The target is a HEPN AbiJ-N-terminal domain-containing protein from Eubacteriales.

Target sequence: MGFAERNGFVKEKTVQVDEIDRSLRNRLYNMVHRFSESSPMIHEELEYVVDRLGYQVESTTNRNWYIINTVLEGEDSSIPWYMPYEVIELFFEAKRLHCKECEYRSDDSCEYCGYTEWFRNVTTDINIMLEQEKSGYRLLNDKFVNIISDEELQEINKIIDSPYQAVKIHINKALALYSDKKKPDYENSIKESISAVESLCCIITGATGSQATLGSTLKKLEKDGGVVIHGAMKTAFEKLYGYTSDSDGIRHGGIDFTNAPAEDAKYMLVSCSAFINYLIEKQSKIKN

Starting binder sequence: GRELDVPGPMPDGKLHRVKARILDEPDEDPDFGWVEIEVPKTGKTYRVRAPLDPRLVDADTVTAYEDGEPIRDEKALYRLADVARYVLRKLR

Predicted structure:
């Protein structure tokens, strides 16, 4: 707590979910301008961002910066309050796209131009600033998400950093569907979170084809995968995620989550991530 | 060292793998620098004088040559200046 807050000269902030105050806006502005110091293609990145925001791309770097600055500064009331978050996501997207098209990139770990380290460091710095400014958002896997608990973010990050490709794909989809500012899709976010659990259970048990279902693989975790879970926990997980131990494996579908609210999607994303991490830990410590 | 392999947009508007290095003679203005860019795929060589601050990039602040011939196209100058500035910040 700084001098002004300790002496009652300014109000303590509440978490900002539907707004960006002047201080947070100025610091987001500063973060965006910091991107220009570390990019060998800032002109192209500006054109990408301006185009994706729906503005006419200008012929000069300075004119495209003028457009971006106008969007960031928040003096035009016709520009939505959340646009600084959108601008940052688009800059990340532009950099990812250029890395994907790079002729000498060999994998996701390319350090040739320092972009991997850049993404890590900038994400860390933005999230520190967001916490200091009481933003209700954190940057996770290039997207701003309404998840500010370090413990919840850690559970998701463990999966994103894991070697299980099918699991990562589902969690990334769930996160994207949850975090879409324009058209969030909470029902499908939940379905993807559950599919991530199913994918891991299939990996653990070796199930393929028609037997690669959550209900079937949960029953077989001990027998086929050597992973022992307390029976009550297995039953609770099955009920929570809408799968039963039906003998024929009939899906109950995601009907239980029709018109799901944001808090349900967040809960499922975090709880499925935690369960996945739990299973991975159990597998790494397989007992005779 | 003194040379980087960099992915950069070139004057043709395409992303290329280029080899770039700082030229030995320093610019009189410390806020500017000279970089040579070699594009193996096209065989072209660029020499670029660019400001370190990308907000100062325009037709009056960037000087560039393609195989010794002056470049006048502003978009080409901006692309080259971005690569040059990045190299200057990394190696200087």
């Amino acid at each position: 707590m700084g001098f002004a807050e300790r002496n009652g000269f300014v109000k303590e902030k509440t978490v900002q979910v539907d707004e960006i105050d002047r201080s947070l806006r100025n610091r987001l502005y500063n973060m965006v301008h910091r991107f220009s110091e570390s990019s060998p293609m800032i002109h192209e990145e500006l054109e990408y961002v301006v185009d994706r925001l729906g503005y006419q791309v200008e012929s000069t770097t300075n004119r495209n910066w003028y457009i971006i600055n106008t969007v960031l500064e928040g003096e035009d009331s016709s520009i939505p309050w959340y646009m600084p978050y959108e601008v940052i996501e688009l800059f990340f997207e532009a950099k990812r796209l250029h890395c994907k098209e790079c002729e000498y990139r060999s994998d996701d770990s390319c350090e040739y131009c320092g972009y991997t380290e850049w993404f890590r460091n900038v994400t860390t710095d933005i999230n520190i600033m967001l916490e200091q400014e009481k933003s209700g958002y954190r940057l996770l896997n290039d997207k701003f998400v309404n998840i500010i608990s370090d413990e919840e973010l850690q559970e998701i990050n463990k999966i994103i950093d894991s070697p299980y490709q099918a699991v990562k794909i589902h969690i990334n989809k769930a996160l994207a569907l949850y975090s879409d500012k324009k058209k969030p899709d909470y029902e499908n976010s939940i379905k993807e979170s559950i599919s991530a659990v199913e994918s891991l259970c299939c990996i653990i048990t070796g199930a393929t084809g028609s037997q690669a279902t959550l209900g079937s693989t949960l029953k077989k975790l001990e027998k086929d995968g050597g992973v022992v879970i307390h029976g009550a926990m297995k039953t609770a997980f099955e009920k929570l995620y809408g799968y039963t131990s039906d003998s024929d494996g009939i899906r109950h579908g995601g009907i239980d989550f029709t018109n799901a609210p944001a808090e349900d999607a967040k809960y499922m994303l975090v709880s499925c991530s935690a369960f996945i991490n739990y299973l991975i830990e159990k597998q790494s410590k397989i007992k005779n | 060292g003194r040379e980087l392999d960099v992915p950069g947009p070139m004057p043709d508007g395409k992303l290329h793998r280029v080899k770039a290095r700082i030229l030995d003679e320093p610019d009189e203005d410390p806020d500017f620098g000279w970089v040579e860019i070699e594009v193996p795929k096209t065989g072209k060589t660029y020499r670029v004088r660019a400001p370190l601050d990308p907000r100062l990039v325009d037709a009056d602040t960037v000087t560039a040559y393609e195989d010794g011939e002056p470049i006048r196209d502003e978009k080409a100058l901006y692309r080259l200046a971005d690569v040059a500035r990045y190299v200057l910040r990394k190696l200087r």

All structures and changes in binding described here are predictions, not measurements.

## Variant 1: R85T

The R85T variant is predicted to bind more strongly than the starting design. In the binder's helix, Arg85 hydrogen-bonds to the backbone of target Ser39, whereas threonine makes no lasting contact. The benefit may be indirect: binder Arg55 gains a salt bridge to target Glu37, and binder Val57 and Asp82 make new contacts with target His43. This variant becomes the template, the design on which further mutations are made.

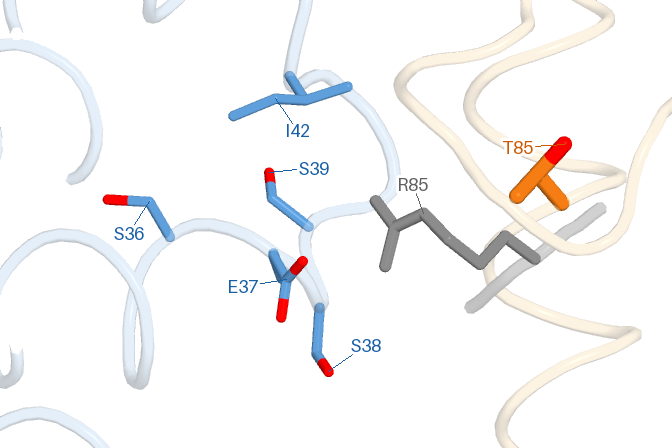
R85T, with the old side chain gray, the new one orange, and target Ser36, Glu37, Ser38, Ser39 and Ile42 blue. In every panel, a dashed line is a polar contact in that particular model; a bond that most other predictions lack is treated as absent in the text.

## Variant 2: K75A

The prediction places K75A far below the template. Alanine removes the salt bridge from the binder's helical Lys75 to target Glu47, and the binder no longer finds a reliable placement. That charge pair probably helps anchor the helix.

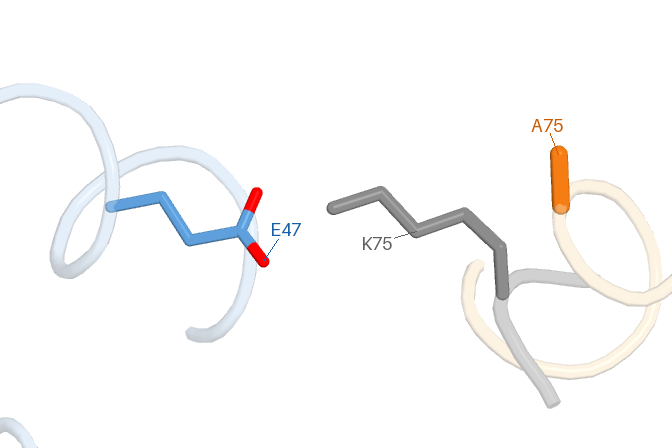
K75A beside target Glu47.

## Variant 3: L15D

For L15D, the computed verdict is unfavorable. Leu15, on the binder's second strand, rests against target Met41, Glu101 and Cys102. Aspartate hydrogen-bonds to target His98 but brings a negative charge close to Glu101. Repulsion and lost hydrophobic contact likely outweigh both that bond and a new salt bridge from binder Lys41 to target Glu103.

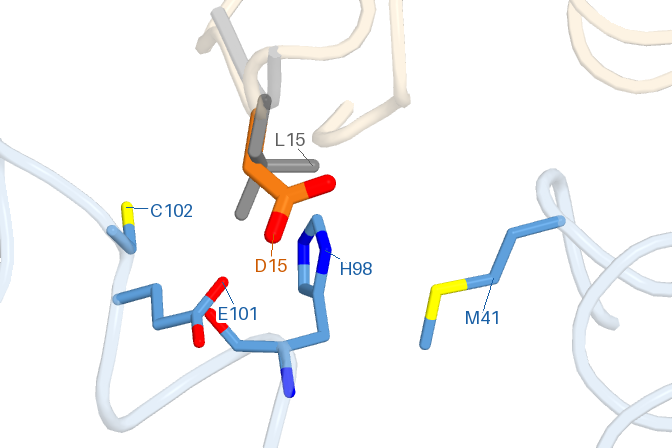
L15D among target Met41, His98, Glu101 and Cys102.

## Variant 4: P7G

When P7G enters the template, predicted binding is essentially unchanged. Pro7, on the binder's first strand, lies against target Met41, Cys102, Tyr112 and Cys113, while glycine only grazes the surface. New contacts, binder Val6 with target Pro40 and binder Lys41 with target Glu103, may compensate. The template keeps proline.

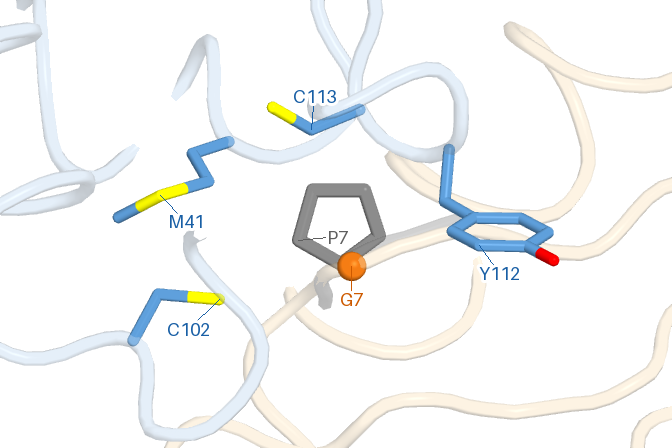
P7G with target Met41, Cys102, Tyr112 and Cys113.

## Variant 5: D5S/Y78L/Y86F

Modelled binding worsens with D5S/Y78L/Y86F. Binder Ser5 retains little of the aspartate's contact with target Tyr112. On the binder's helix, Leu78 still meets target His43, and Phe86 still covers target Ser38, Ser39 and Pro40. The looser contact at Tyr112 may contribute, but the three mutations cannot be separated.

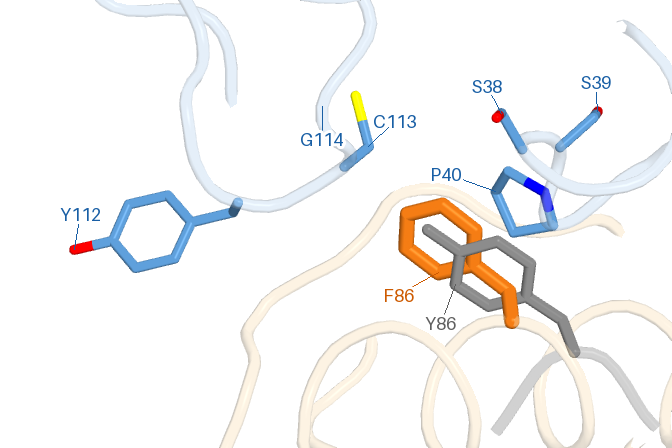
Y86F with target Ser38, Ser39, Pro40, Tyr112, Cys113 and Gly114.

## Variant 6: P9Y/P54I

The P9Y/P54I variant is expected to bind more strongly than the template. Binder Tyr9 keeps proline's contacts with target Met41 and Glu44, and reaches far enough to hydrogen-bond to target His98 and Glu101. In a binder loop, Ile54 settles against target Ile42, where proline only brushed target Glu37 and Thr61. Either the polar reach or the hydrophobic contact could explain the gain, and both mutations are carried forward.

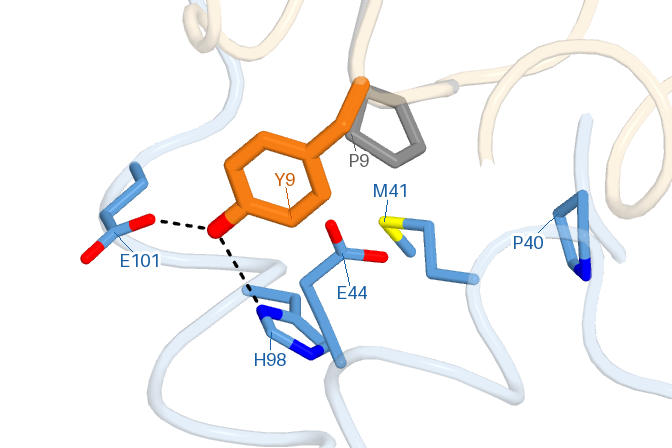
P9Y with target Pro40, Met41, Glu44, His98 and Glu101.

## Variant 7: Y9F/Y78W/D82N

The calculation puts Y9F/Y78W/D82N far below the template. Binder Phe9 lacks the hydroxyl that bonded to target His98 and Glu101, while binder Trp78 adds contact with target Thr61. Binder Asn82 loses aspartate's hydrogen bonds, including those to the backbone of target Ile42 and His43. Consecutive backbone amides suit a carboxylate, so D82N is a plausible cause, though it is not isolated.

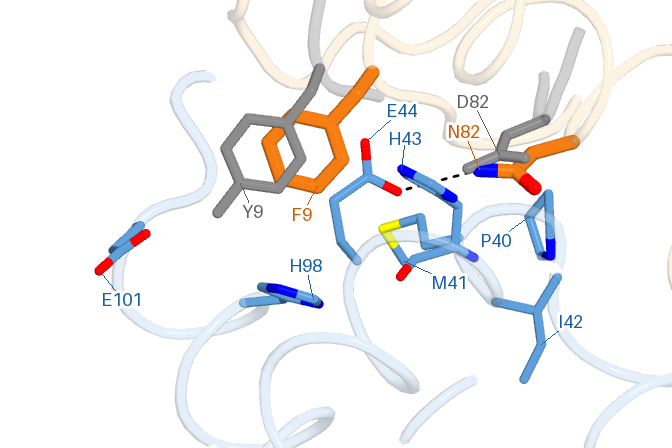
D82N and Y9F with target Pro40 through Glu44, His98 and Glu101.

## Variant 8: D5N/R17I/K75Y

For D5N/R17I/K75Y, the predicted verdict is strongly unfavorable. In the template, binder Asp5 touches target Tyr112, binder Arg17 lies against target Tyr104 and Tyr112, and binder Lys75 pairs with target Glu47. All three charges disappear, and the modelled complex is too uncertain to show which loss matters.

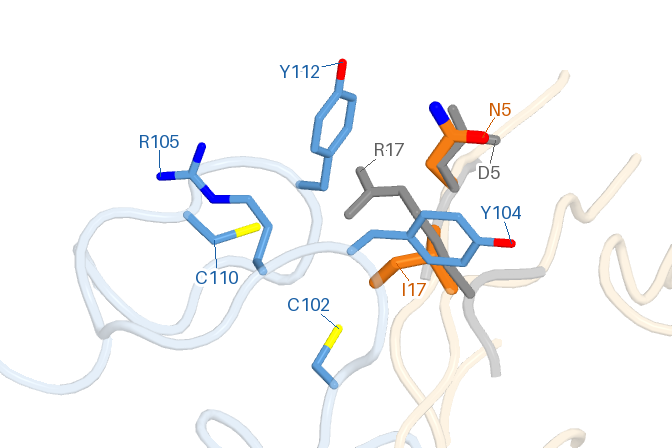
R17I and D5N laid onto the template's pose, with target Cys102, Tyr104, Arg105, Cys110 and Tyr112.

## Variant 9: I54N/K75Y/V83M

Introducing I54N/K75Y/V83M leaves computed binding about the same. Binder Asn54 trades target Ile42 for Thr61, and binder Met83, like valine, hardly reaches target Pro40. Binder Tyr75 leans on target Glu47 and hydrogen-bonds to it, suggesting that a neutral donor can stand in for lysine where alanine cannot. This shifts suspicion in variant 8 toward D5N or R17I. The template is unchanged.

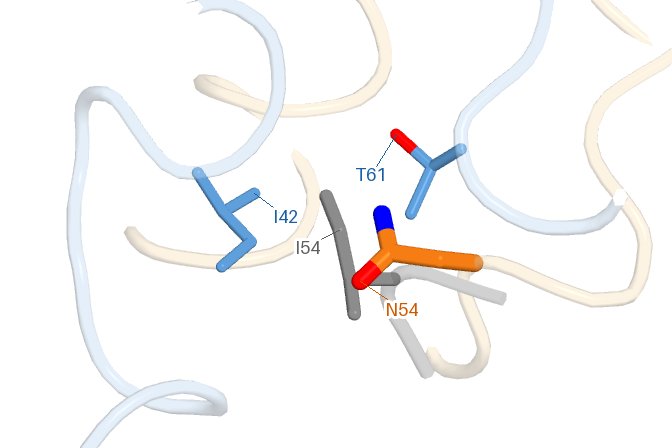
I54N with target Ile42 and Thr61.

## Variant 10: R79P/V83A

Predicted binding worsens sharply with R79P/V83A, and no dependable complex emerges. Binder Val83 has little contact to lose at target Pro40, whereas binder Arg79 forms a salt bridge with target Glu44. Proline removes that charge and tends to disrupt helices, making it the likelier cause.

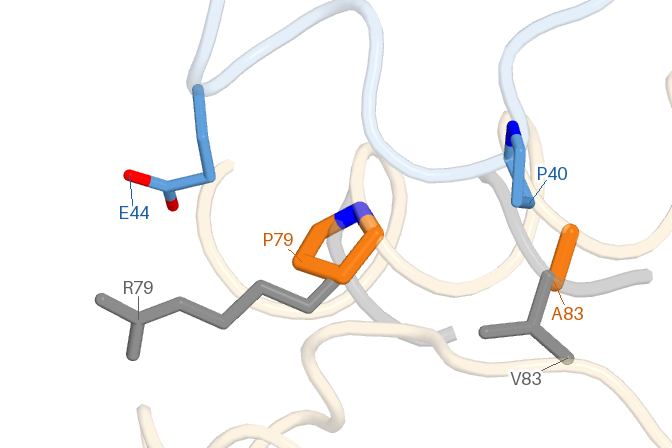
R79P and V83A with target Pro40 and Glu44.

## Variant 11: R17E/K41T/Y78F

The R17E/K41T/Y78F variant is predicted to bind much less strongly than the template. Binder Glu17 keeps target Tyr104 but loses Tyr112, and binder Thr41 exchanges a salt bridge to target Glu103 for contact with Tyr104. Binder Phe78 stays on target His43 and Thr60 and adds Ser59, while binder Asp82 loses its bond to the His43 side chain. Making the binder more negative beside an acidic target loop may account for part of the drop.

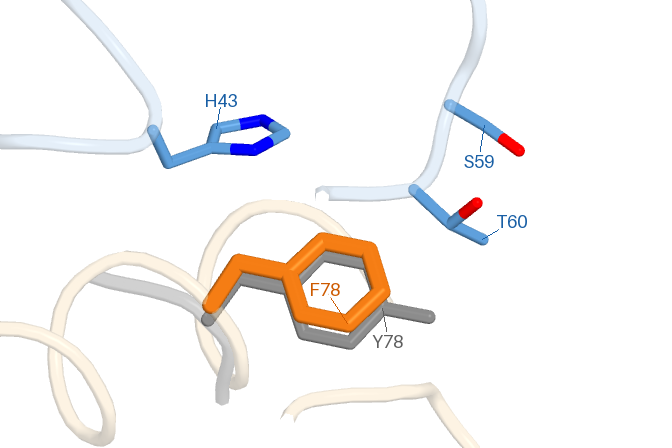
Y78F with target His43, Ser59 and Thr60.

## Variant 12: G8P

Modelling places G8P far below the template. Either residue only skims target Pro40 and Met41, so direct contacts do not explain the result. Proline may distort the binder's first strand, since contacts vanish elsewhere: the hydrogen bond from binder Tyr9 to target His98, and the packing of binder Ile54 and Asp82 against target Ile42 and Met41, respectively.

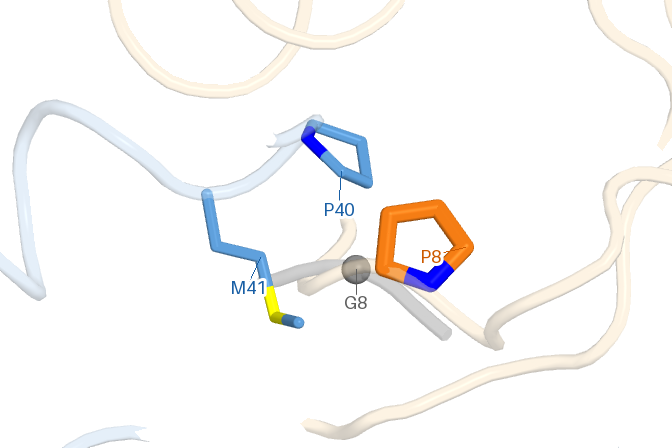
G8P beside target Pro40 and Met41.

## Variant 13: P7A/V57S/T85R

For P7A/V57S/T85R, the computed verdict is favorable. Binder Ala7, which unlike proline has an amide hydrogen, leaves target Pro40 and Cys113 and makes a main-chain hydrogen bond with target Tyr112. Binder Ser57 moves from target His43 to Thr61 and bonds backbone to backbone with target Asn62. Binder Asp53 gains a bond to target His33, although binder Tyr9 loses target His98.

The restored binder Arg85 scarcely touches the target, and removing it helped earlier, so the other two mutations are the likelier contributors. All three enter the template.

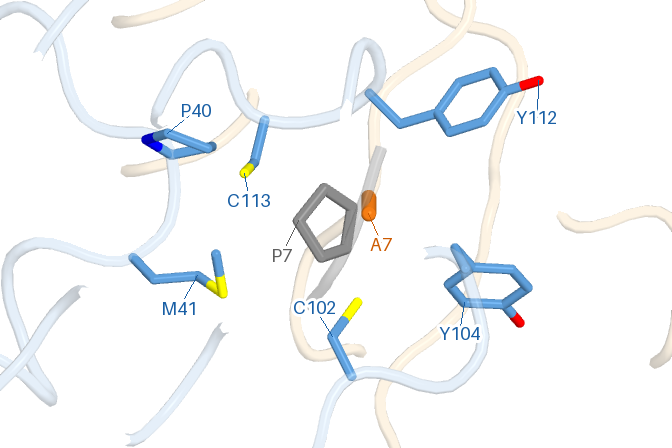
P7A with target Pro40, Met41, Cys102, Tyr104, Tyr112 and Cys113.

## Variant 14: Y78M/R79M/R89Q

When Y78M/R79M/R89Q is introduced, predicted binding weakens. Binder Met78 preserves contact with target His43 and Thr60, but two salt bridges go. Binder Met79 hardly meets target Glu44, and binder Gln89 bonds only to the backbone of target Glu37. Losing positive charge opposite these glutamates is the simplest explanation.

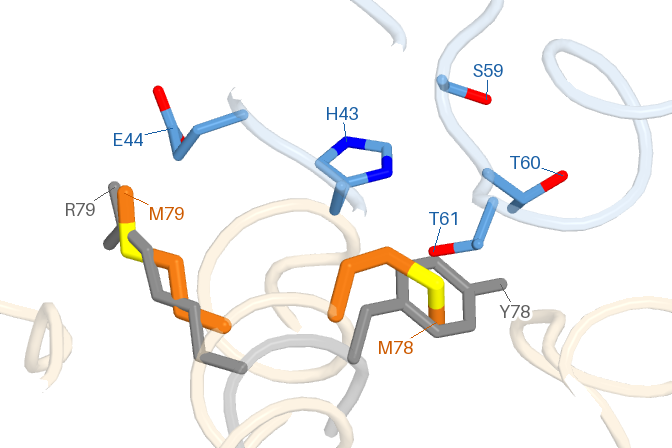
Y78M and R79M with target His43, Glu44, Ser59, Thr60 and Thr61.

## Variant 15: D5E

Computed binding holds with D5E. Binder Glu5 lies against target Tyr112 as aspartate does, so the site appears to tolerate an extra methylene with the same charge. The template keeps aspartate.

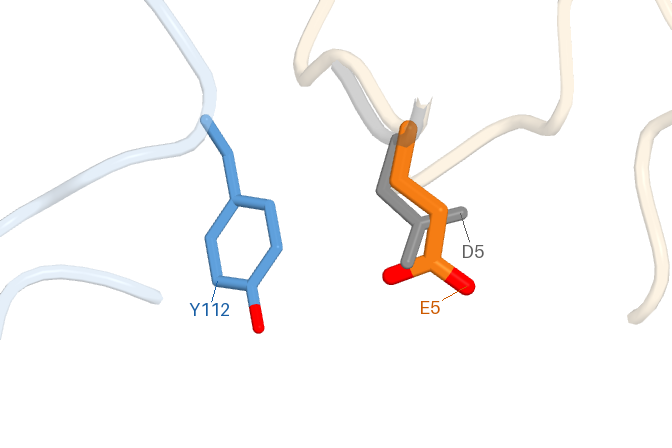
D5E beside target Tyr112.

## Variant 16: K90D

The K90D variant is expected to bind less strongly than the template. The binder's helical Lys90 forms a salt bridge with target Glu117, whereas aspartate finds no stable partner. Binder Asp5 and Ala7 also release target Tyr112. Binder Tyr9 regains its bonds to target His98 and Glu101, apparently without offsetting those losses.

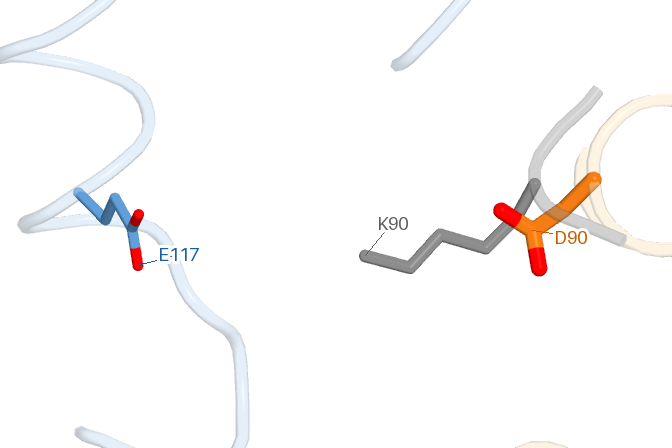
K90D beside target Glu117.

## The resulting design

Variant 13 is the best overall, with a confidently modelled interface and much better predicted binding than the start. It carries P7A/P9Y/P54I/V57S, with position 85 back to arginine.

Final binder sequence: GRELDVAGYMPDGKLHRVKARILDEPDEDPDFGWVEIEVPKTGKTYRVRAPLDIRLSDADTVTAYEDGEPIRDEKALYRLADVARYVLRKLR

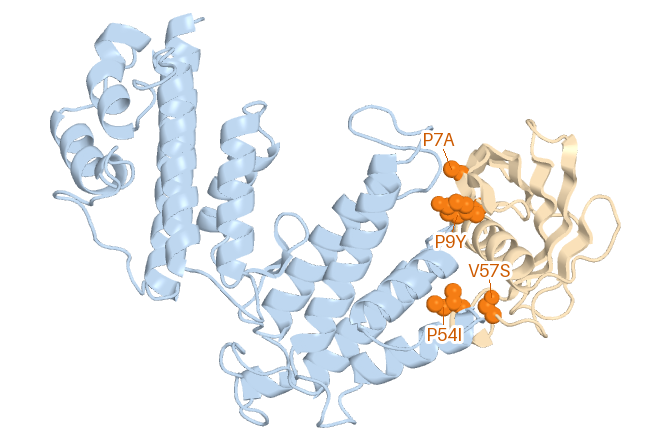
The whole final complex, with the target pale blue, the binder pale orange, and side chains that differ from the start as orange spheres.

## What this target wants

The predictions favor a binder helix that meets the target's glutamates with positive side chains: Lys75 for Glu47, Arg79 for Glu44, Arg89 for Glu37 and Lys90 for Glu117. Single mutations support the first and last pairs, although tyrosine at 75 is tolerated in one combination. The same helix supplies the Asp82 carboxylate to the backbone of target Ile42 and His43, Tyr78 to target His43 and Thr60, and Tyr86 to target Ser38 through Pro40. None of these three is tested alone.

On the binder's strands, the predictions favor hydrophobic Leu15, Tyr9 over target Met41 and Glu44, and Arg17 against target Tyr104 and Tyr112, with either acidic residue at position 5. Small residues at binder positions 7 and 57 accompany backbone pairing with the target, and binder Ile54 ends up against target Ser36, Glu37 and Trp65.

They disfavor aspartate at binder positions 15 and 90, alanine at 75, proline at 8 and probably 79, and combinations that strip away salt bridges or the hydrogen bonds of Asp82.